The target is a molecular chaperone of the TorD family, from Rhodocyclales.

Target sequence: MNARDDFADLPQDAAGRCGFYAALANAFTYEGAIDGPLKINGYAFNEAFDPSVNERACSLREGTYSGGDQSALFEELMRFYGFFGLGRKEQGEMPDHISIELEFMHFLNYQESLSGDDPAALASLALAQRDFIDRHLLRLVRGIQKGLHSDNPACTDLVSMTERFVSTELARLQAD

Starting minibinder sequence: VPPEILERMKQGYLMFLIWVKRITKRNDNDGDLSEEEIDEKAEKRAREIHQKLVDSGELEDMLSGKKSRKKK

Folding the sequences together gives this model.
Amino acid sequence: MNARDDFADLPQDAAGRCGFYAALANAFTYEGAIDGPLKINGYAFNEAFDPSVNERACSLREGTYSGGDQSALFEELMRFYGFFGLGRKEQGEMPDHISIELEFMHFLNYQESLSGDDPAALASLALAQRDFIDRHLLRLVRGIQKGLHSDNPACTDLVSMTERFVSTELARLQAD
Amino acid sequence: VPPEILERMKQGYLMFLIWVKRITKRNDNDGDLSEEEIDEKAEKRAREIHQKLVDSGELEDMLSGKKSRKKK
């Protein structure tokens, strides 16, 4: 299978990836989904992604798919965020929600876009992106993709786009 | 945010809209993303991203120096 042939048009630099990740992160928020180009209405969003509304919904939280201790998961996520000076907002979404994990990728690409030709900064940012996708984000996206039970093609489209972009990003980062 | 970076962020969001148009066209689902609507959404979203990066949005609050340190 050749995943790159399905979505050949990719952002060409870190600033472009920053914009793409911001769009994905927003698309997984209730307000962003409703206002977004996929036109997911609020009922469809909640039926697909909110287990409190539909017990068959796919949670958007990595803890659902990690199989382990949620406290250990949060500690590891906060180590990633904290390495780059980020803390958890007291009123914000949980640190393992896909919108937050995508926002972290948005942030890392923004920092990369500002780094110029600083090889130590670029290497650190590339390693962080690779490790974060490999250990957290891809597991989350694929857990959602495997578990998604929605009659709404827009929800399936969102998850498919996200899995394809994130898997393509891991391939880029592993190739160096 | 440097203006050249903001312009490239806009191009990244335009790419996202191309992916949306491509996938929804297969499903005959969205119907109505005109060229004018794509341009409008891209401009609006680029400004929202810029504002979030400048203000104490979620990233700024996570990073931040803006939240409590600046005020005291």

All structures here are computer models, and every effect on binding is predicted from those models rather than measured.

Q: What does K21->F, in the binder's first helix, do?

A: It is predicted to boost binding greatly. K21 has no steady contact with the target, whereas F21 rests against target P37, and an aromatic ring is a natural partner for proline. The binder also shifts, bringing its M15 to target P11 and its M62 to target N26, so the gain may owe something to the new placement. This mutant becomes the parent, the design on which further mutations are made.

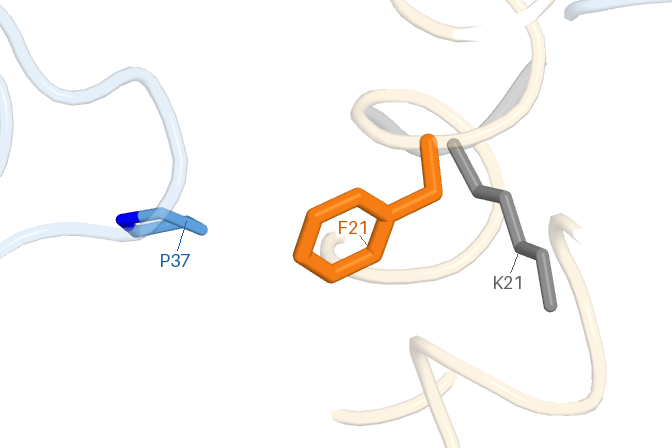
K21->F beside target P37, with the old side chain in gray, the new one in orange and the target in blue. Dashes in these pictures mark polar contacts in a single prediction; the description keeps to bonds found in a majority of the models.

Q: How does the binder fare with W19->M in helix 1 and N29->D in the following loop?

A: Predicted binding stays about the same, and the parent is kept. M19 still touches target F7, F20 and M161, but gives up tryptophan's contacts with L10, R164 and F165 and its hydrogen bond to the D9 backbone. Binder residue 29 has no steady partner in either form. The remaining hydrophobic contacts may be enough at position 19.

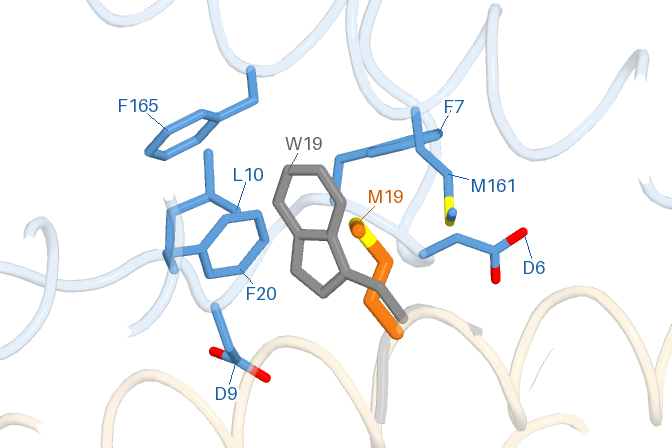
W19->M among target D6, F7, D9, L10, F20, M161 and F165.

Q: What about M9->Q in helix 1 together with L63->Y in helix 3?

A: This mutant is far less likely to bind, by the model, and is set aside. Binder M9 lies against target A15 and C18, while the more polar Q9 keeps only A15. Binder Y63 retains leucine's contact with target G19, adds C18 and hydrogen-bonds to the G19 backbone. An amide on a nonpolar patch or a bulky ring nearby could each be costly, and the pair does not separate them.

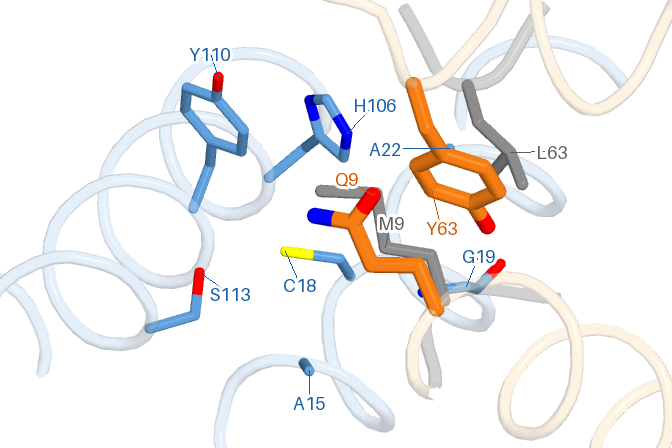
M9->Q and L63->Y with target A15, C18, G19, A22, H106, Y110 and S113.

Q: What follows from F16->V, midway along helix 1?

A: The mutant is predicted to bind much worse, so F16 stays. Its ring spans a hydrophobic surface formed by target F20, A23, L24, P37 and M161, and valine reaches only the first three. The binder shifts as well, and its P2 and I5 leave target L114. Being nonpolar is apparently not enough here without the size to fill the site.

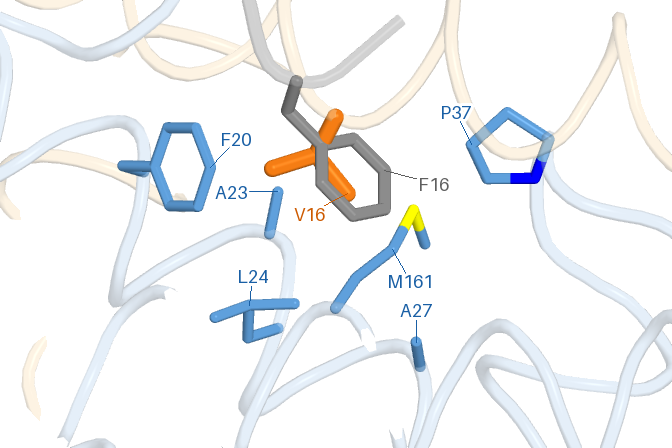
F16->V with target F20, A23, L24, A27, P37 and M161.

Q: How does M9->H, in helix 1, compare with the parent?

A: It is predicted to diminish binding sharply and is dropped. Histidine keeps methionine's contacts with target A15 and C18, and even adds Y110 and a hydrogen bond to S113. Nearby, however, binder P2 loses target L114 and binder I5 loses target Y110. A rigid, polar ring probably fits this spot less well than a flexible, nonpolar chain, despite the extra contacts.

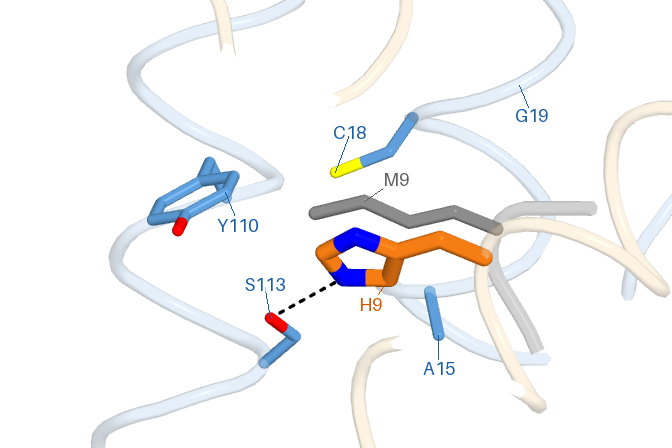
M9->H with target A15, C18, G19, Y110 and S113.

Q: What is the effect of R26->Y, late in helix 1?

A: By the model, the mutant is about as likely to bind as the parent, which stays. Arginine's salt bridge to target D6 gives way to tyrosine lying against target R4. Either the two interactions are of similar worth, or neither contributes much.

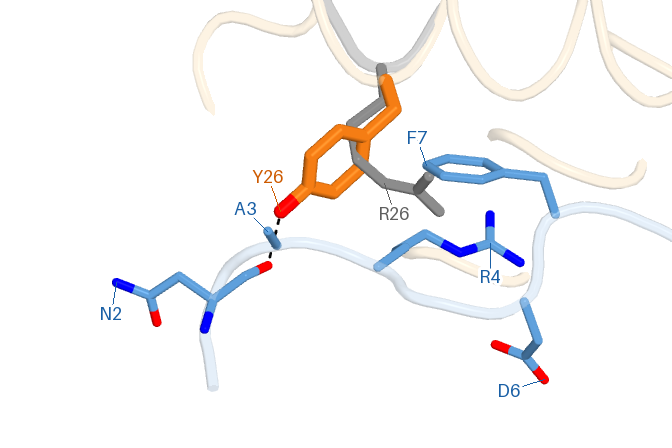
R26->Y near target N2, A3, R4, D6 and F7.

Q: What happens with Y13->T in helix 1?

A: The mutant is predicted to bind worse, and Y13 is retained. Tyrosine touches target A23, while threonine meets G19 instead. Binder I5 also loses target Y110 and L114, and binder F16 loses target P37. The smaller, beta-branched residue, which is less suited to a helix, may change how helix 1 sits on the target.

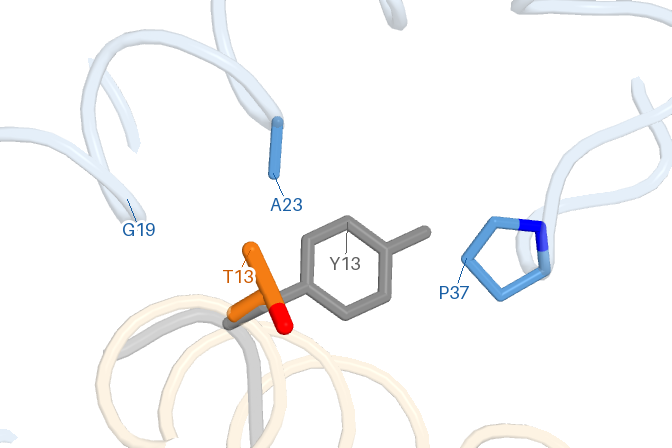
Y13->T with target G19, A23 and P37.

Q: What does K70->F, in the binder's C-terminal tail, do?

A: It makes the design more likely to bind, by the model. Lysine has no lasting partner, but phenylalanine settles among target Y81, L86, I100, E103 and F104. Binder S68 also gains hydrogen bonds to target K89 and E103. The ring seems to anchor the tail in a largely hydrophobic pocket. This mutant is the new parent, carrying F21 and F70.

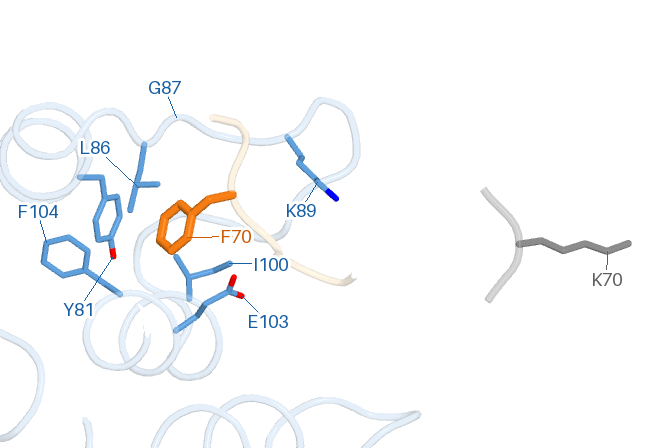
K70->F, with the old binder laid onto the new pose, among target Y81, L86, G87, K89, I100, E103 and F104.

Q: How does the binder fare with V20->F in helix 1?

A: Predicted binding is essentially unchanged, so the parent stands. Valine touches target P37, L38 and M161, and phenylalanine keeps the last two while trading P37 for A154. Binder F21 also loses target P37, which binder I49 and L53 pick up. The larger ring appears to rearrange the packing without a net benefit.

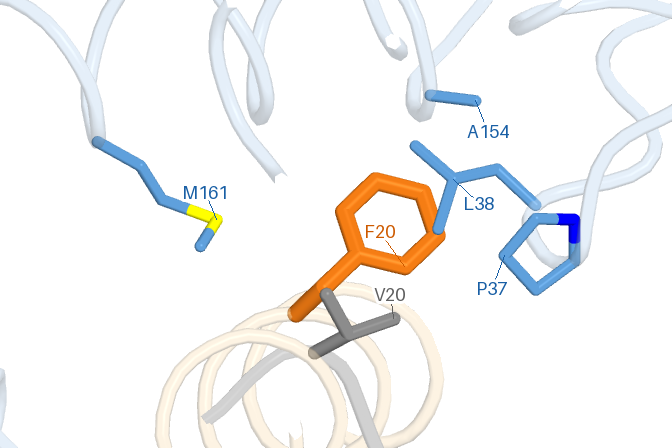
V20->F with target P37, L38, A154 and M161.

Q: What comes of M9->D in helix 1?

A: The mutant is predicted to bind far worse and is discarded. In this parent, methionine contacts target A15, C18 and Y110, whereas aspartate reaches only C18. A short, charged side chain likely pays to shed its water while covering little of the patch. Together with the glutamine and histidine mutants, this suggests that binder position 9 needs a nonpolar residue.

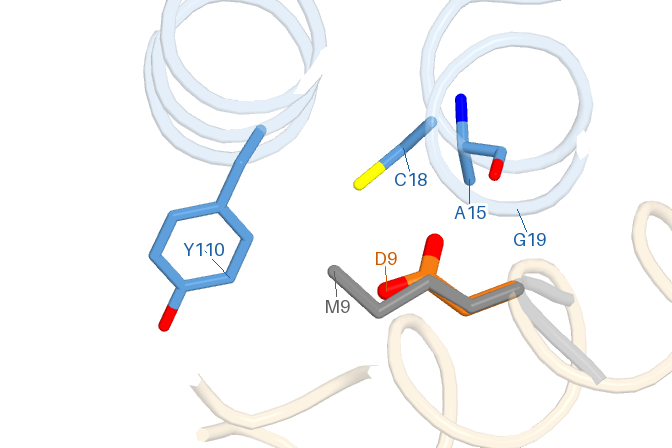
M9->D with target A15, C18, G19 and Y110.

Q: What about I5->V, near the start of helix 1?

A: The model finds little difference in binding, and I5 stays. Isoleucine rests on target S113, while valine, one carbon smaller, only grazes A15, S113 and L114. Binder P2 also loses target L114. This end of the helix seems to tolerate slightly looser packing.

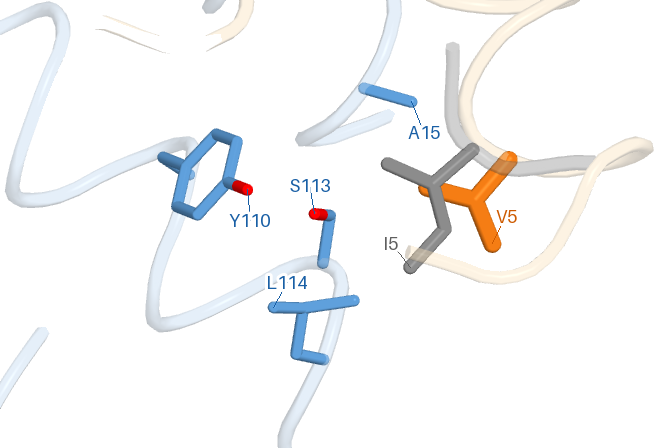
I5->V with target A15, Y110, S113 and L114.

Q: What happens when V20->F is combined with D28->H, at the end of helix 1?

A: The pair is predicted to boost binding, and both mutations join the parent. Binder F20 keeps valine's contacts with target L38 and M161, and exchanges P37 for D157 and L158. Binder D28 has no steady contact, but H28 lies against target D157 and hydrogen-bonds to it, replacing an acid that could repel it. Since V20->F alone changes little, histidine appears to make the difference, though it may need the phenylalanine alongside it.

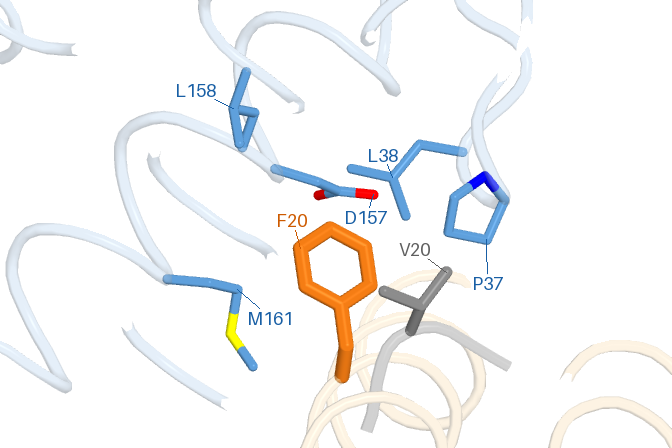
V20->F with target P37, L38, D157, L158 and M161.

Q: How do W19->L and T24->V, both in helix 1, compare with the parent?

A: The mutant is predicted to bind about equally well, and neither mutation is kept. L19 holds on to target F20 and M161 and meets D6 and F7, in place of tryptophan's D9, L10, R164 and F165. V24 keeps threonine's contact with target D157 but loses M161. As with methionine, a smaller hydrophobic residue seems acceptable at binder position 19, although both results involve a second mutation.

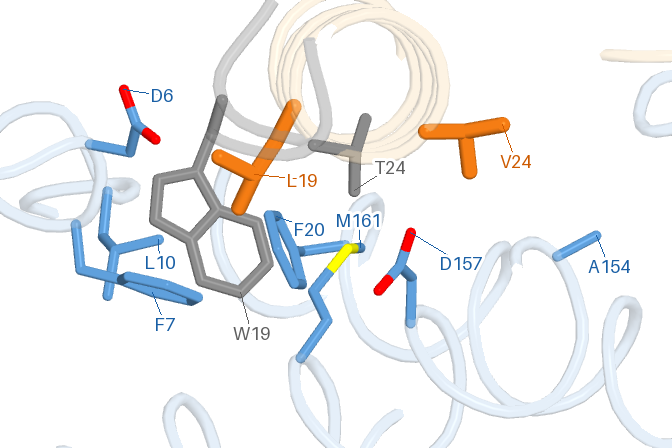
W19->L and T24->V with target D6, F7, L10, F20, A154, D157 and M161.

Q: What is the effect of R69->Y in the tail?

A: It is predicted to diminish binding, so R69 remains. Arginine forms a salt bridge with target E103 and hydrogen bonds with S99. Tyrosine preserves the contact with target I100 and the backbone hydrogen bond to E103, and also touches E93, but loses the salt bridge and the bonds to S99. A positive charge probably suits these acidic surroundings better than a neutral ring.

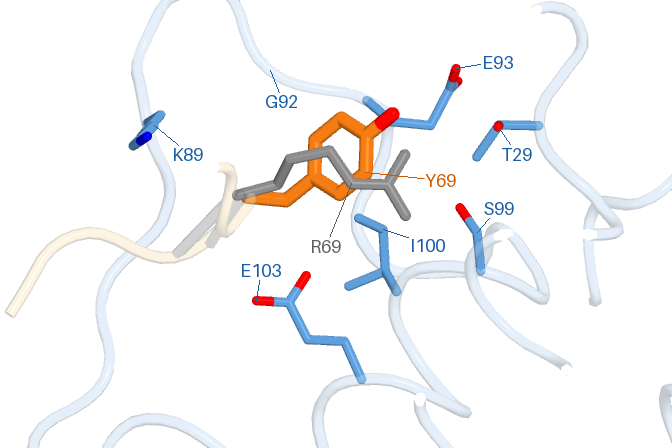
R69->Y with target T29, K89, G92, E93, S99, I100 and E103.

Q: What does E35->N, in helix 2, do?

A: It leaves predicted binding about where it is, and the parent is unchanged. Neither glutamate nor asparagine makes steady contact with the target, which is probably why removing the charge matters little. Binder W19 loses its contact with target D9, at no evident cost.

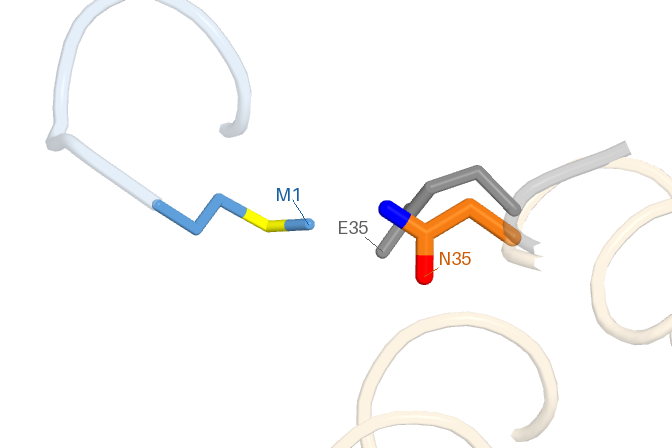
E35->N with target M1.

Q: And E35->A, at the same position?

A: This mutant is about as likely to bind as the parent, by the model, and E35 is kept. Alanine likewise finds no lasting partner on the target, and the other contacts hold. Acidic, neutral polar and small nonpolar side chains all seem to serve here.

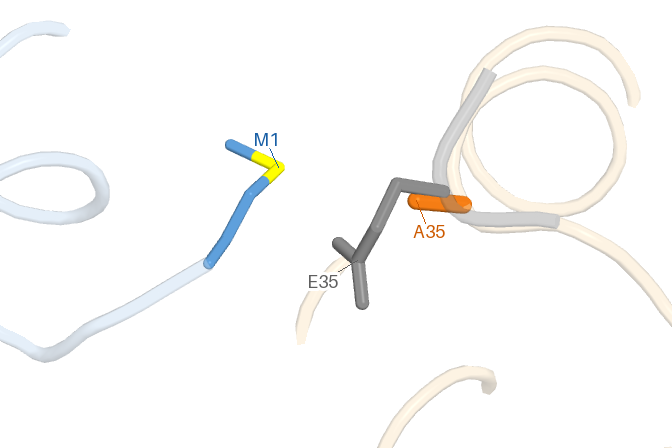
E35->A with target M1.

Q: How does the binder fare with F70->G in the tail?

A: By the model it is much less likely to bind, and the parent stays. With no side chain, glycine loses all of the ring's contacts with target Y81, L86, I100, E103 and F104. The binder also shifts, and its M9 leaves target Y110. An empty pocket and a more flexible tail are the likely causes.

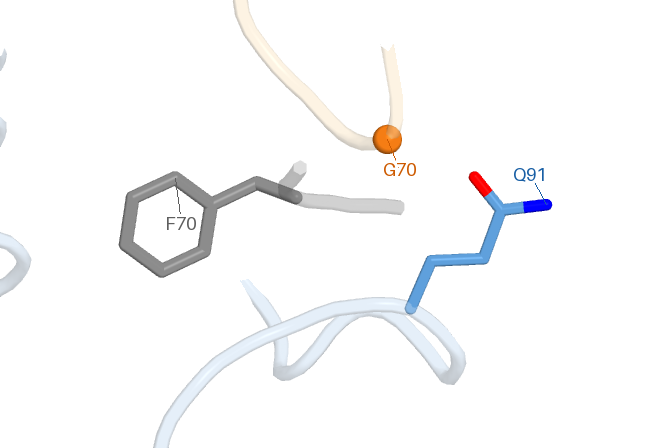
F70->G, with the old binder laid onto the new pose, and target Q91.

Q: What about F70->Y, at the same position?

A: The mutant is predicted to bind worse and is not carried forward. Tyrosine touches the same target residues as phenylalanine and adds hydrogen bonds to the backbone of I100 and F104, so the local contacts do not explain the decline. Burying a hydroxyl may cost more than those bonds return. Farther away, binder W19 loses target D9 and L10, and binder F20 loses target L158.

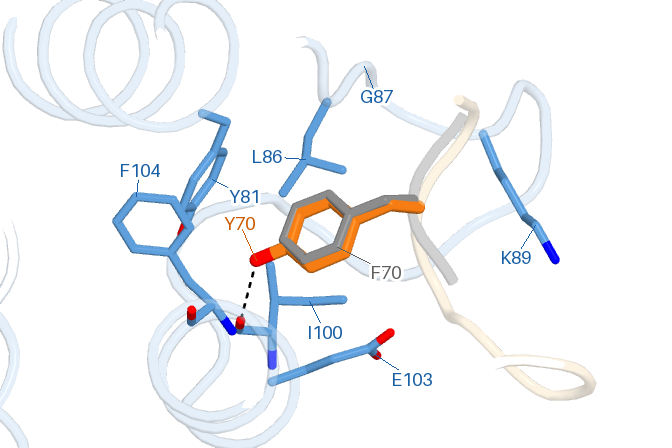
F70->Y among target Y81, L86, G87, K89, I100, E103 and F104.

Q: Which design ranks highest overall?

A: The one carrying V20->F, K21->F, D28->H and K70->F, which is predicted to bind far better than the starting design.

Its sequence: VPPEILERMKQGYLMFLIWFFRITKRNHNDGDLSEEEIDEKAEKRAREIHQKLVDSGELEDMLSGKKSRFKK

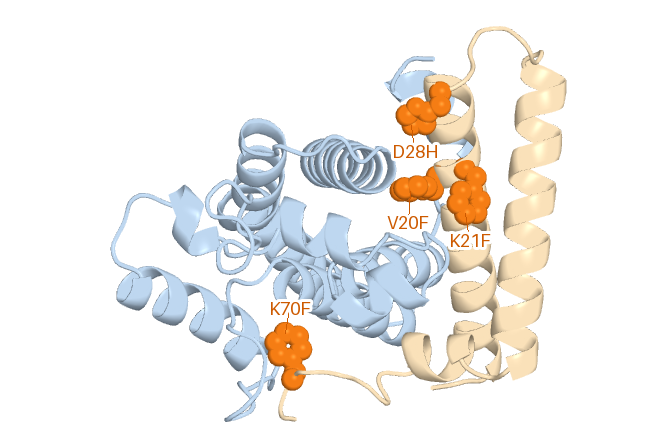
The whole final complex, with the target in pale blue, the binder in pale orange and the side chains that differ from the start as orange spheres.

Q: What does this target want from a binder?

A: The predictions favor a hydrophobic face on helix 1. Binder position 9 does best with methionine against target A15, C18 and Y110, position 16 with a large ring over target F20, A23 and L24, and position 13 with tyrosine rather than threonine beside target A23. Phenylalanine is strongly preferred to lysine at binder position 21, although its contact with target P37 does not persist in the final model. Binder F20 and H28 are favored together, the first against target L38, L158 and M161 and the second hydrogen-bonded to target D157.

In the binder's tail, the predictions favor phenylalanine at position 70 for the pocket lined by target Y81, L86, I100 and F104, and arginine at 69 for target S99 and E103. Binder positions 5, 19, 26 and 35 are more forgiving among the residues tried. The changes to avoid, by the model, are polar or charged residues at 9, small side chains at 13 and 16, loss of the positive charge at 69, and either removing the ring at 70 or adding a hydroxyl to it.